# Antibody Fv design against a DUF1330 domain-containing protein from Alphaproteobacteria

Target sequence: MPKGYIIGHLNIQNMEAFRVGYASKVGDLVSEVGGKFLVRGGNVAYREGDKADLDVVAEFPDIGTAEAFLASDSYKAIEPARKENTTGLFKLVEGV

Starting Fv, with heavy (HC) and light (LC) chains each numbered sequentially: VH: EVQLVESGGGLIQPGGSLRLSCVVSGFTISSSIMSWIRQAPGKGLEWVSVIYPSGNTNYADSVKGRFTISRDSSQNTLYLQMNSLRAEDTAVYYCARRNDGTVAWGQGTLVTVSS VL: DIQMTQSPSPLSASVGDRVTITCQASQDIFIILNWYQQKPGKAPKLLIHDATTLQAGVPSRFSGSGSGTDFTFTISSLQPEDIATYYCQQRFSNPKTFGGGTKVEIK

In silico complex, binder last:
């Protein structure tokens, strides 16, 4: 099964609200469904195009698991803290 | 009031098996992230295993294939089945509950693996 | 696995001193780091979670700061009851590894 990937390039407008409401909680939710972060705020060694404050890649066993995660009550409970305090790209992409 | 009480430790020979228990109160075990953490005598803390509310588990490489974390929600009890024990598994084993970023610990149970 | 490097170890200080302990992660863990206090013969006790957030009931002389790879734990004015070993732990990814510990002693 191809893996599913949540890929984000976010600019953070309110760091404390984002940290408390989302960033400190999302890791456990991803791990609970068998996912893991491959990138989560790592140093950018090379960049072309627009800057982002935070780059994330979360890997899931398949795209269906990632879809179910994004639709889950647990994720929906913390999702506003991300949406309200960040801008940028956030997408679910199937791997090879 | 959250309480975690470990039991089942003792002296065992290398290659033996032992099952640890952690009886919890003050919360529903199946709604929390539960972990085992150990500390060899005079040494630091080592994360061993986790079970999530979903039932998914994960293990430190040093114990994979030998240890199994499980729970019984009707008994509010966490277990650690330890097989093929080695001298380096000698430690105090702590049961821990994680709720968001917060962590509550039991008082630990000693496992000694020695000839 | 994420390696957590803690310093100094050990540390001697006088009552009233400002004590600083550092913890360095082998990769960026954002703010997903806890600090624990362990007294001899006792289980660890959570003092700070998510780098800066004091657990309820923890005295205000304890504080934490940092993000990314470099974290600092501070006791603003060391008290006799603060003699203990202090550990950091990353919660970023499994395995949730700990630092090696810093034993704080009164000189």
């Amino acid at each position: 099964m191809p893996k599913g990937y949540i890929i984000g390039h976010l600019n953070i407008q309110n760091m404390e609200a984002f940290r408390v409401g989302y960033a400190s909680k999302v890791g456990d939710l991803v791990s609970e469904v068998g996912g893991k972060f491959l990138v989560r705020g790592g140093n950018v060694a090379y960049r072309e195009g627009d800057k982002a404050d935070l780059d994330v890649v979360a890997e899931f066993p398949d795209i269906g698991t990632a879809e179910a995660f994004l639709a889950s009550d647990s994720y929906k409970a913390i999702e506003p803290a991300r949406k309200e305090n960040t801008t940028g790209l956030f997408k679910l992409v199937e791997g090879v | 009031e959250v309480q975690l009480v470990e039991s089942g430790g003792g002296l065992i020979q290398p290659g033996g098996s032992l099952r640890l228990s952690c009886v919890v109160s003050g919360f529903t075990i199946s709604s929390s992230i539960m972990s085992w953490i150990r500390q060899a005598p005079g040494k630091g803390l080592e994360w061993v295993s986790v079970i999530y509310p979903s039932g998914n588990t994960n293990y430190a490489d040093s114990v994979k294939g030998r240890f199994t974390i499980s729970r019984d929600s009707s008994q509010n009890t966490l277990y650690l089945q330890m097989n093929s024990l080695r001298a380096e598994d000698t430690a105090v084993y702590y049961c821990a509950r994680r709720n968001d970023g917060t962590v509550a610990w039991g008082q630990g149970t000693l496992v000694t693996v020695s000839s | 696995d994420i390696q957590m490097t803690q310093s100094p170890s050990p540390l001697s200080a006088s009552v009233g001193d400002r004590v600083t302990i550092t913890c360095q992660a082998s990769q960026d863990i954002f703010i997903i780091l806890n600090w624990y206090q362990q007294k001899p013969g006792k289980a660890p006790k959570l003092l700070i979670h998510d780098a800066t957030t004091l657990q309820a009931g923890v005295p205000s002389r304890f504080s934490g700061s940092g993000s990314g790879t470099d974290f600092t734990f501070t006791i603003s004015s060391l008290q006799p009851e603060d003699i203990a070993t202090y550990y950091c732990q990353q919660r970023f990814s499994n395995p949730k590894t700990f630092g090696g510990g810093t034993k704080v002693e009164i000189k």

All structures and binding effects described here were computed, and experiments might show otherwise.

## Mutant 1

HC I33Y/Y52R with LC D28W was predicted to be strongly deleterious. In the starting design, HC I33 lay against target D28, HC Y52 against target S31 and E32, and LC D28 grazed target R40 and G41. The mutant could not be placed reliably on the target, so its contacts offered no explanation. The starting design remained the parent sequence.

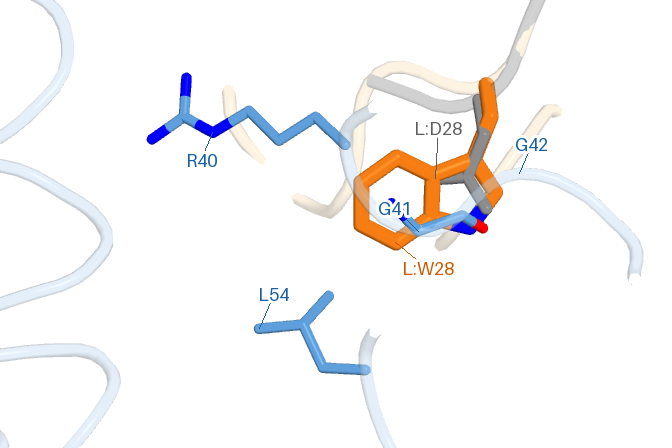
LC D28W near target R40, G41, G42 and L54, with the old side chain gray, the new one orange and target residues blue. The close-ups each come from a single predicted structure, whose polar contacts are dashed; the description keeps to bonds found in a majority of the models.

## Mutant 2

HC I33Y/P53R with LC F92Y was predicted to be beneficial. HC Y33 kept the contact with target D28 and reached E32 with a hydrogen bond. HC R53 added a salt bridge and a backbone hydrogen bond to that glutamate, which proline had only rested against. LC Y92 supplemented its packing on target R40 with two hydrogen bonds. Giving these charged residues polar partners probably helped, though no mutation was isolated. All three entered the parent sequence.

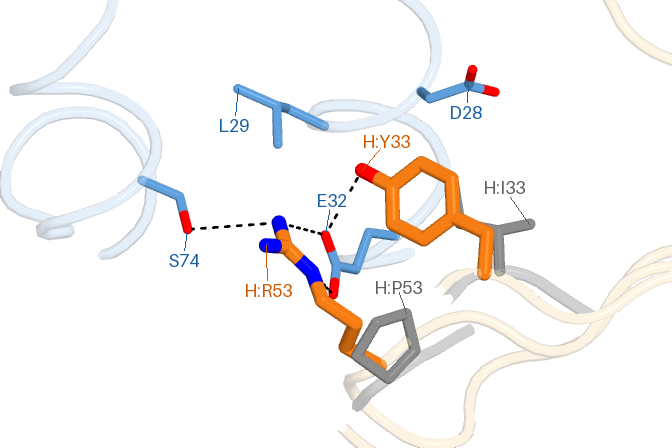
HC P53R and I33Y with target D28, L29, E32 and S74.

## Mutant 3

For HC Y52K with LC I31W/Y92Q, the prediction was strongly deleterious. The mutations replaced the HC ring spanning target D28, S31 and E32 and the LC ring on target R40, while adding bulk beside target R19 and V20. Lost aromatic packing or crowding could have been responsible, but no dependable complex emerged. The parent sequence was kept.

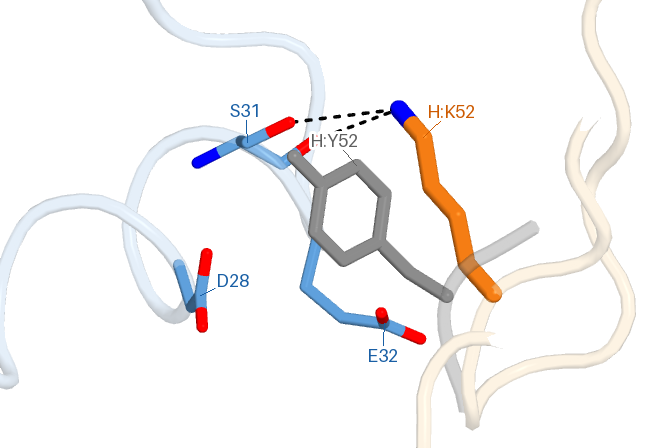
HC Y52K beside target D28, S31 and E32.

## Mutant 4

HC Y33S/R53I was predicted to be strongly deleterious and was dropped. Both parent side chains had bonded to target E32. Serine is probably too short to do so and isoleucine cannot form a salt bridge, although the mutant's placement was too uncertain to confirm this reading.

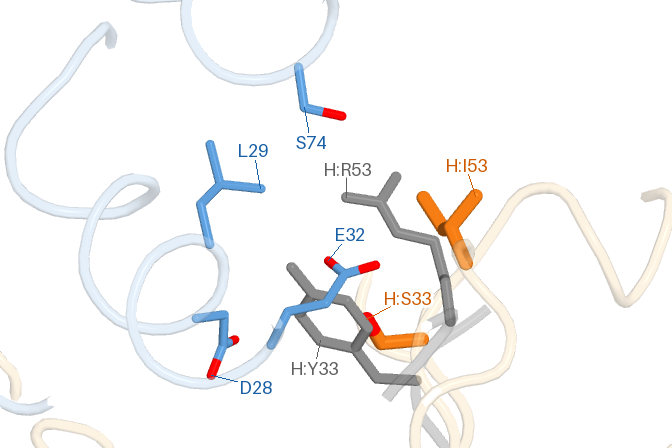
HC R53I and Y33S with target D28, L29, E32 and S74.

## Mutant 5

Pairing HC T102D with LC S93L was predicted to be beneficial, and both were carried forward. Neither original residue had touched the target consistently. LC L93 now lay against target R40, while HC D102 still made no lasting contact. Nearby, LC Q27 gained a hydrogen bond to the target R40 backbone and LC F30 met target F18. Leucine packing along the arginine was a plausible cause, but an indirect HC contribution could not be excluded.

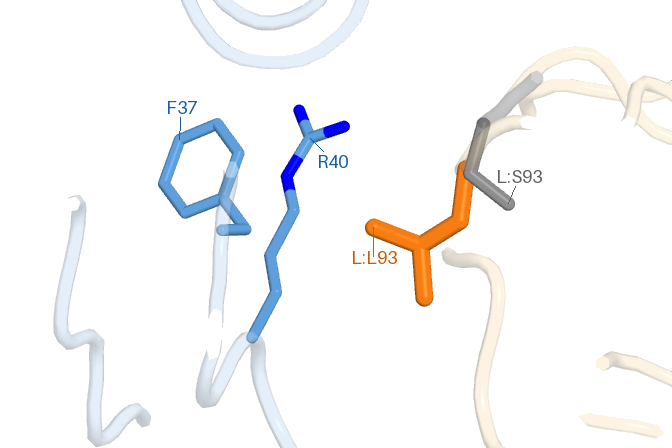
LC S93L beside target F37 and R40.

## Mutant 6

HC S54T with LC I31G/I32V gave a beneficial prediction and became the parent sequence. HC T54 still bonded to the target E32 backbone, and LC V32 still covered target A23 and S24. New hydrogen bonds joined HC Y52 to target D28 and LC Q27 to the target G41 backbone. However, LC G31 nearly lost target R19, LC F30 left target F18, and the backbones of HC 53 and 54 stopped bonding to target E32. This mixed exchange did not clearly explain the gain.

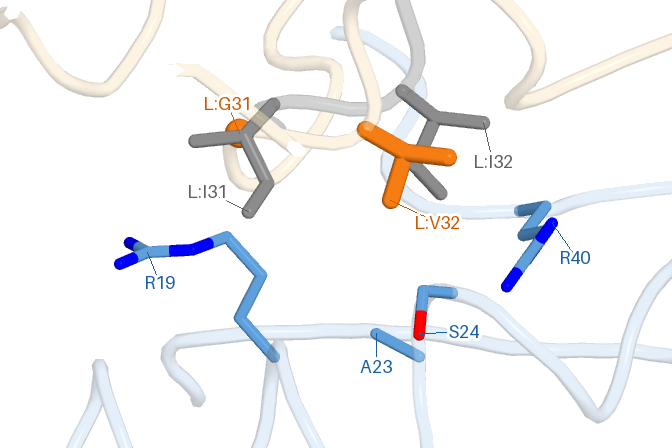
LC I32V and I31G with target R19, A23, S24 and R40.

## Mutant 7

HC Y52F with LC G31D/Y92A was predicted to be strongly deleterious. Lacking the hydroxyl, HC F52 lost target D28 while staying on S31 and E32. LC A92 kept its backbone bond to target R40 but no longer packed there, and LC Q27 lost both hydrogen bonds. Contact between LC D31 and target R19 apparently could not offset losses on both chains. None of the mutations was retained.

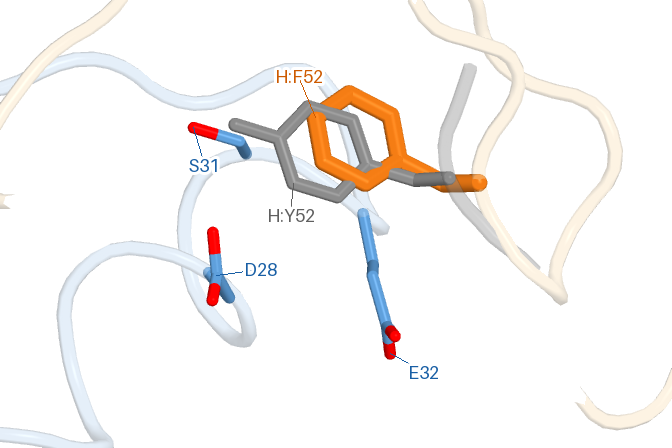
HC Y52F beside target D28, S31 and E32.

## Mutant 8

The predicted effect of HC Y52R with LC Q27Y/G31Y was strongly deleterious, leaving the parent sequence in place. Side chains bonded to target D28 and the R40 and G41 backbone were replaced, and a ring was introduced near target R19. Without a trustworthy model of the complex, the cause remained open.

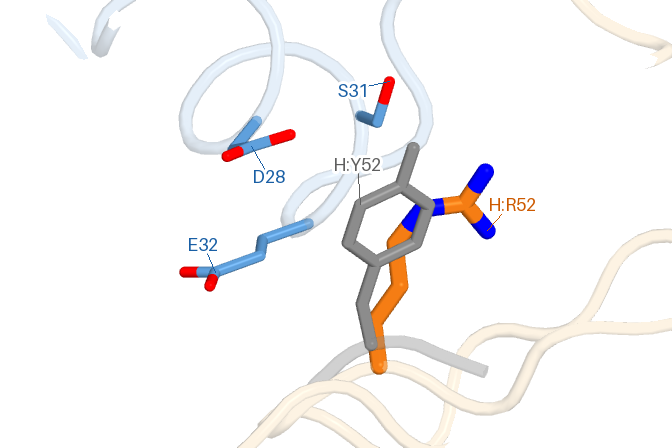
HC Y52R beside target D28, S31 and E32.

## Mutant 9

HC S31D/N58V with LC F30L was predicted to be neutral and was not adopted. Neither HC position engaged the target steadily, before or after. LC L30 stayed on target M15 and L54 and exchanged I12 for A23, suggesting that this hydrophobic patch did not require a ring. HC N56 and LC N94 gained hydrogen bonds to target S31, while LC Q27 lost its bond to target G41.

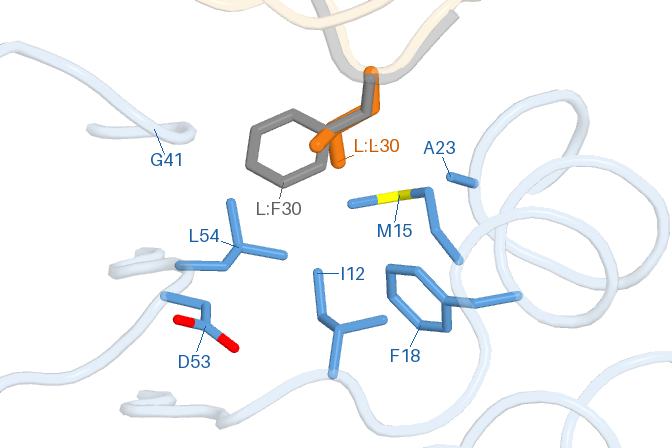
LC F30L among target I12, M15, F18, A23 and L54.

## Mutant 10

Combining HC T54S with LC Y92F/L93R was predicted to be deleterious. HC S54 made the same contacts as threonine. LC F92 lost the hydrogen bond to the target R40 backbone, and LC R93 traded packing on target F37 for a bond to its backbone. Placing a positive charge against target R40 may also have cost something. Contacts gained by HC R53 and LC F30 did not rescue the mutant, and the parent sequence stood.

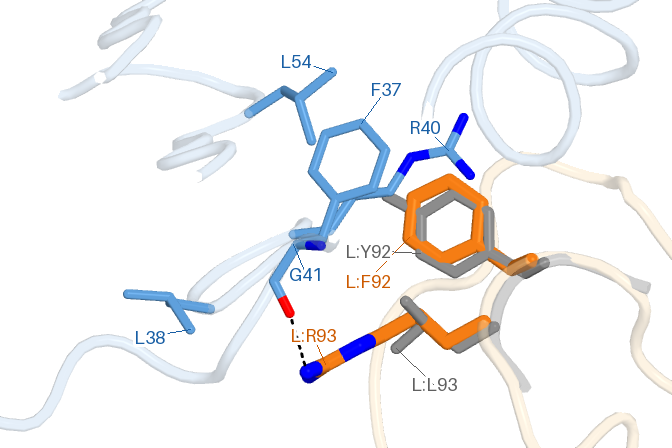
LC Y92F and L93R with target F37, L38, R40, G41 and L54.

## Mutant 11

LC D28E/F30M/D50E had a neutral predicted effect. The longer glutamates reached further, LC E28 to target G41 and LC E50 to target R19 and S24. LC M30 preserved the hydrophobic contacts and added target F18. These gains may have been balanced by the loss of hydrogen bonds from LC Q27 and Y92 to the target backbone at G41 and R40, respectively. The parent sequence was unchanged.

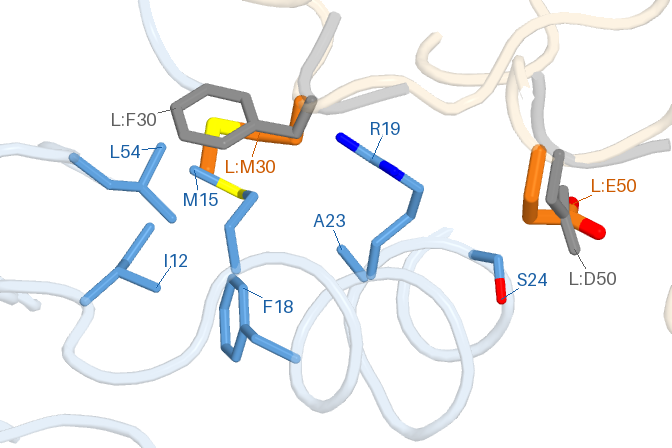
LC F30M and D50E with target I12, M15, F18, R19, S24 and L54.

## Mutant 12

HC Y33H/T54R with LC Q27L was predicted to be deleterious and was set aside. HC H33 touched target D28 but no longer reached E32. HC R54 lay on target E32 and V33 without threonine's hydrogen bond, and formed no salt bridge. The LC L27 side chain could not bond to the target backbone, and HC Y52 lost its bond to target D28. The thinner hydrogen-bond network was a likely explanation.

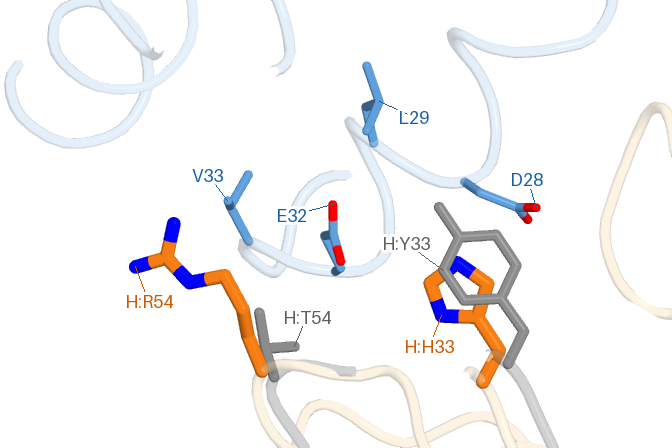
HC Y33H and T54R with target D28, L29, E32 and V33.

## Mutant 13

For HC Y33D with LC L93N, the prediction was strongly deleterious. HC D33 put a negative charge near target D28 and E32, probably turning a favorable contact into repulsion. LC N93 only brushed target F37 and R40, where leucine had packed, and LC R91 lost its bond to the target S24 backbone. Neither mutation was kept.

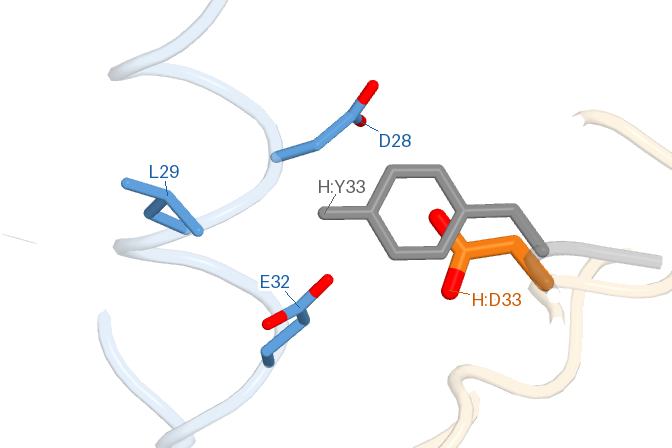
HC Y33D beside target D28, L29 and E32.

## Mutant 14

HC Y52R with LC F30L was predicted to be strongly deleterious and was discarded. Despite its complementary charge, HC R52 touched only target S31, giving up D28 and E32. The salt bridge from LC K96 to target D28 also disappeared. LC L30 lost target I12 but held M15 and L54, much as in neutral mutant 9, so suspicion fell mainly on HC Y52R.

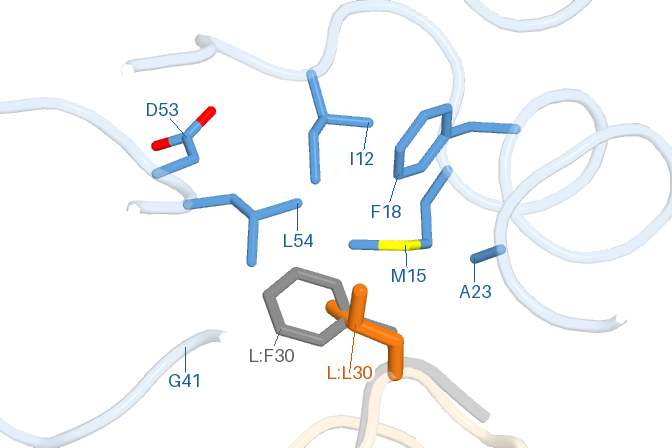
LC F30L among target I12, M15, F18, A23 and L54.

## Mutant 15

HC Y52A with LC L93E gave a strongly deleterious prediction, and the parent sequence was retained. HC A52 reached only target E32, leaving D28 and S31. LC E93 lost target F37 and scarcely met R40, forming no salt bridge. Reduced packing on both chains probably contributed.

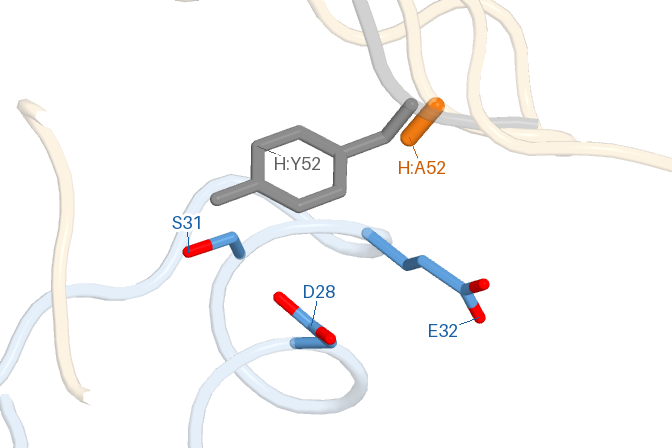
HC Y52A beside target D28, S31 and E32.

## Final design and what the predictions favor

Mutant 6 was the best design, predicted to be far better than the start. It carried HC I33Y/P53R/S54T/T102D and LC I31G/I32V/F92Y/S93L.

Final sequence: VH: EVQLVESGGGLIQPGGSLRLSCVVSGFTISSSYMSWIRQAPGKGLEWVSVIYRTGNTNYADSVKGRFTISRDSSQNTLYLQMNSLRAEDTAVYYCARRNDGDVAWGQGTLVTVSS VL: DIQMTQSPSPLSASVGDRVTITCQASQDIFGVLNWYQQKPGKAPKLLIHDATTLQAGVPSRFSGSGSGTDFTFTISSLQPEDIATYYCQQRYLNPKTFGGGTKVEIK

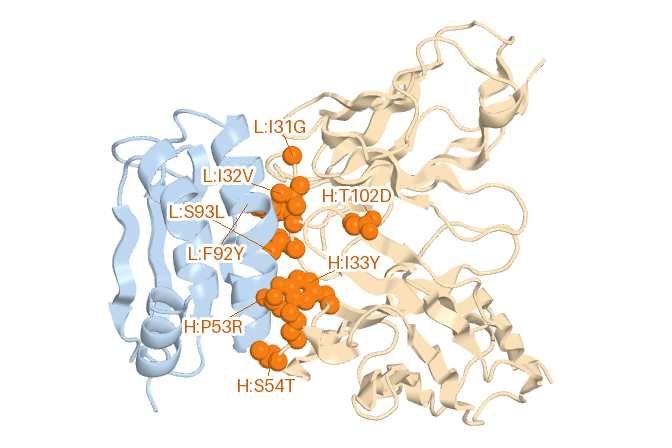
The final complex, with the target pale blue, the binder pale orange and side chains differing from the start as orange spheres.

At the target's acidic helix face, D28 and E32, the predictions favored tyrosines at HC 33 and 52, which combined packing with hydrogen bonds. Every mutant that replaced either fared worse, though always alongside other mutations. HC T54 and N56 bonded to the target E32 backbone. Salt bridges linked HC R53 to target E32, HC R98 and LC K96 to target D28, and HC D100 to target K25.

Around target F37 and R40, the favored arrangement was tyrosine at LC 92, hydrophobic leucine at LC 93 and glutamine at LC 27 to bond with the target backbone. LC 30 appeared to accept phenylalanine, leucine or methionine against target M15 and L54. Small LC G31 and V32 fitted near target R19, A23 and S24, with LC R91 bonding to the target S24 backbone.

The predictions argued against an acid at HC 33, shrinking LC 92, and polar or charged residues at LC 93. They also discouraged trading a well-packed side chain for a merely complementary charge, as with arginine or lysine at HC 52 or glutamate at LC 93.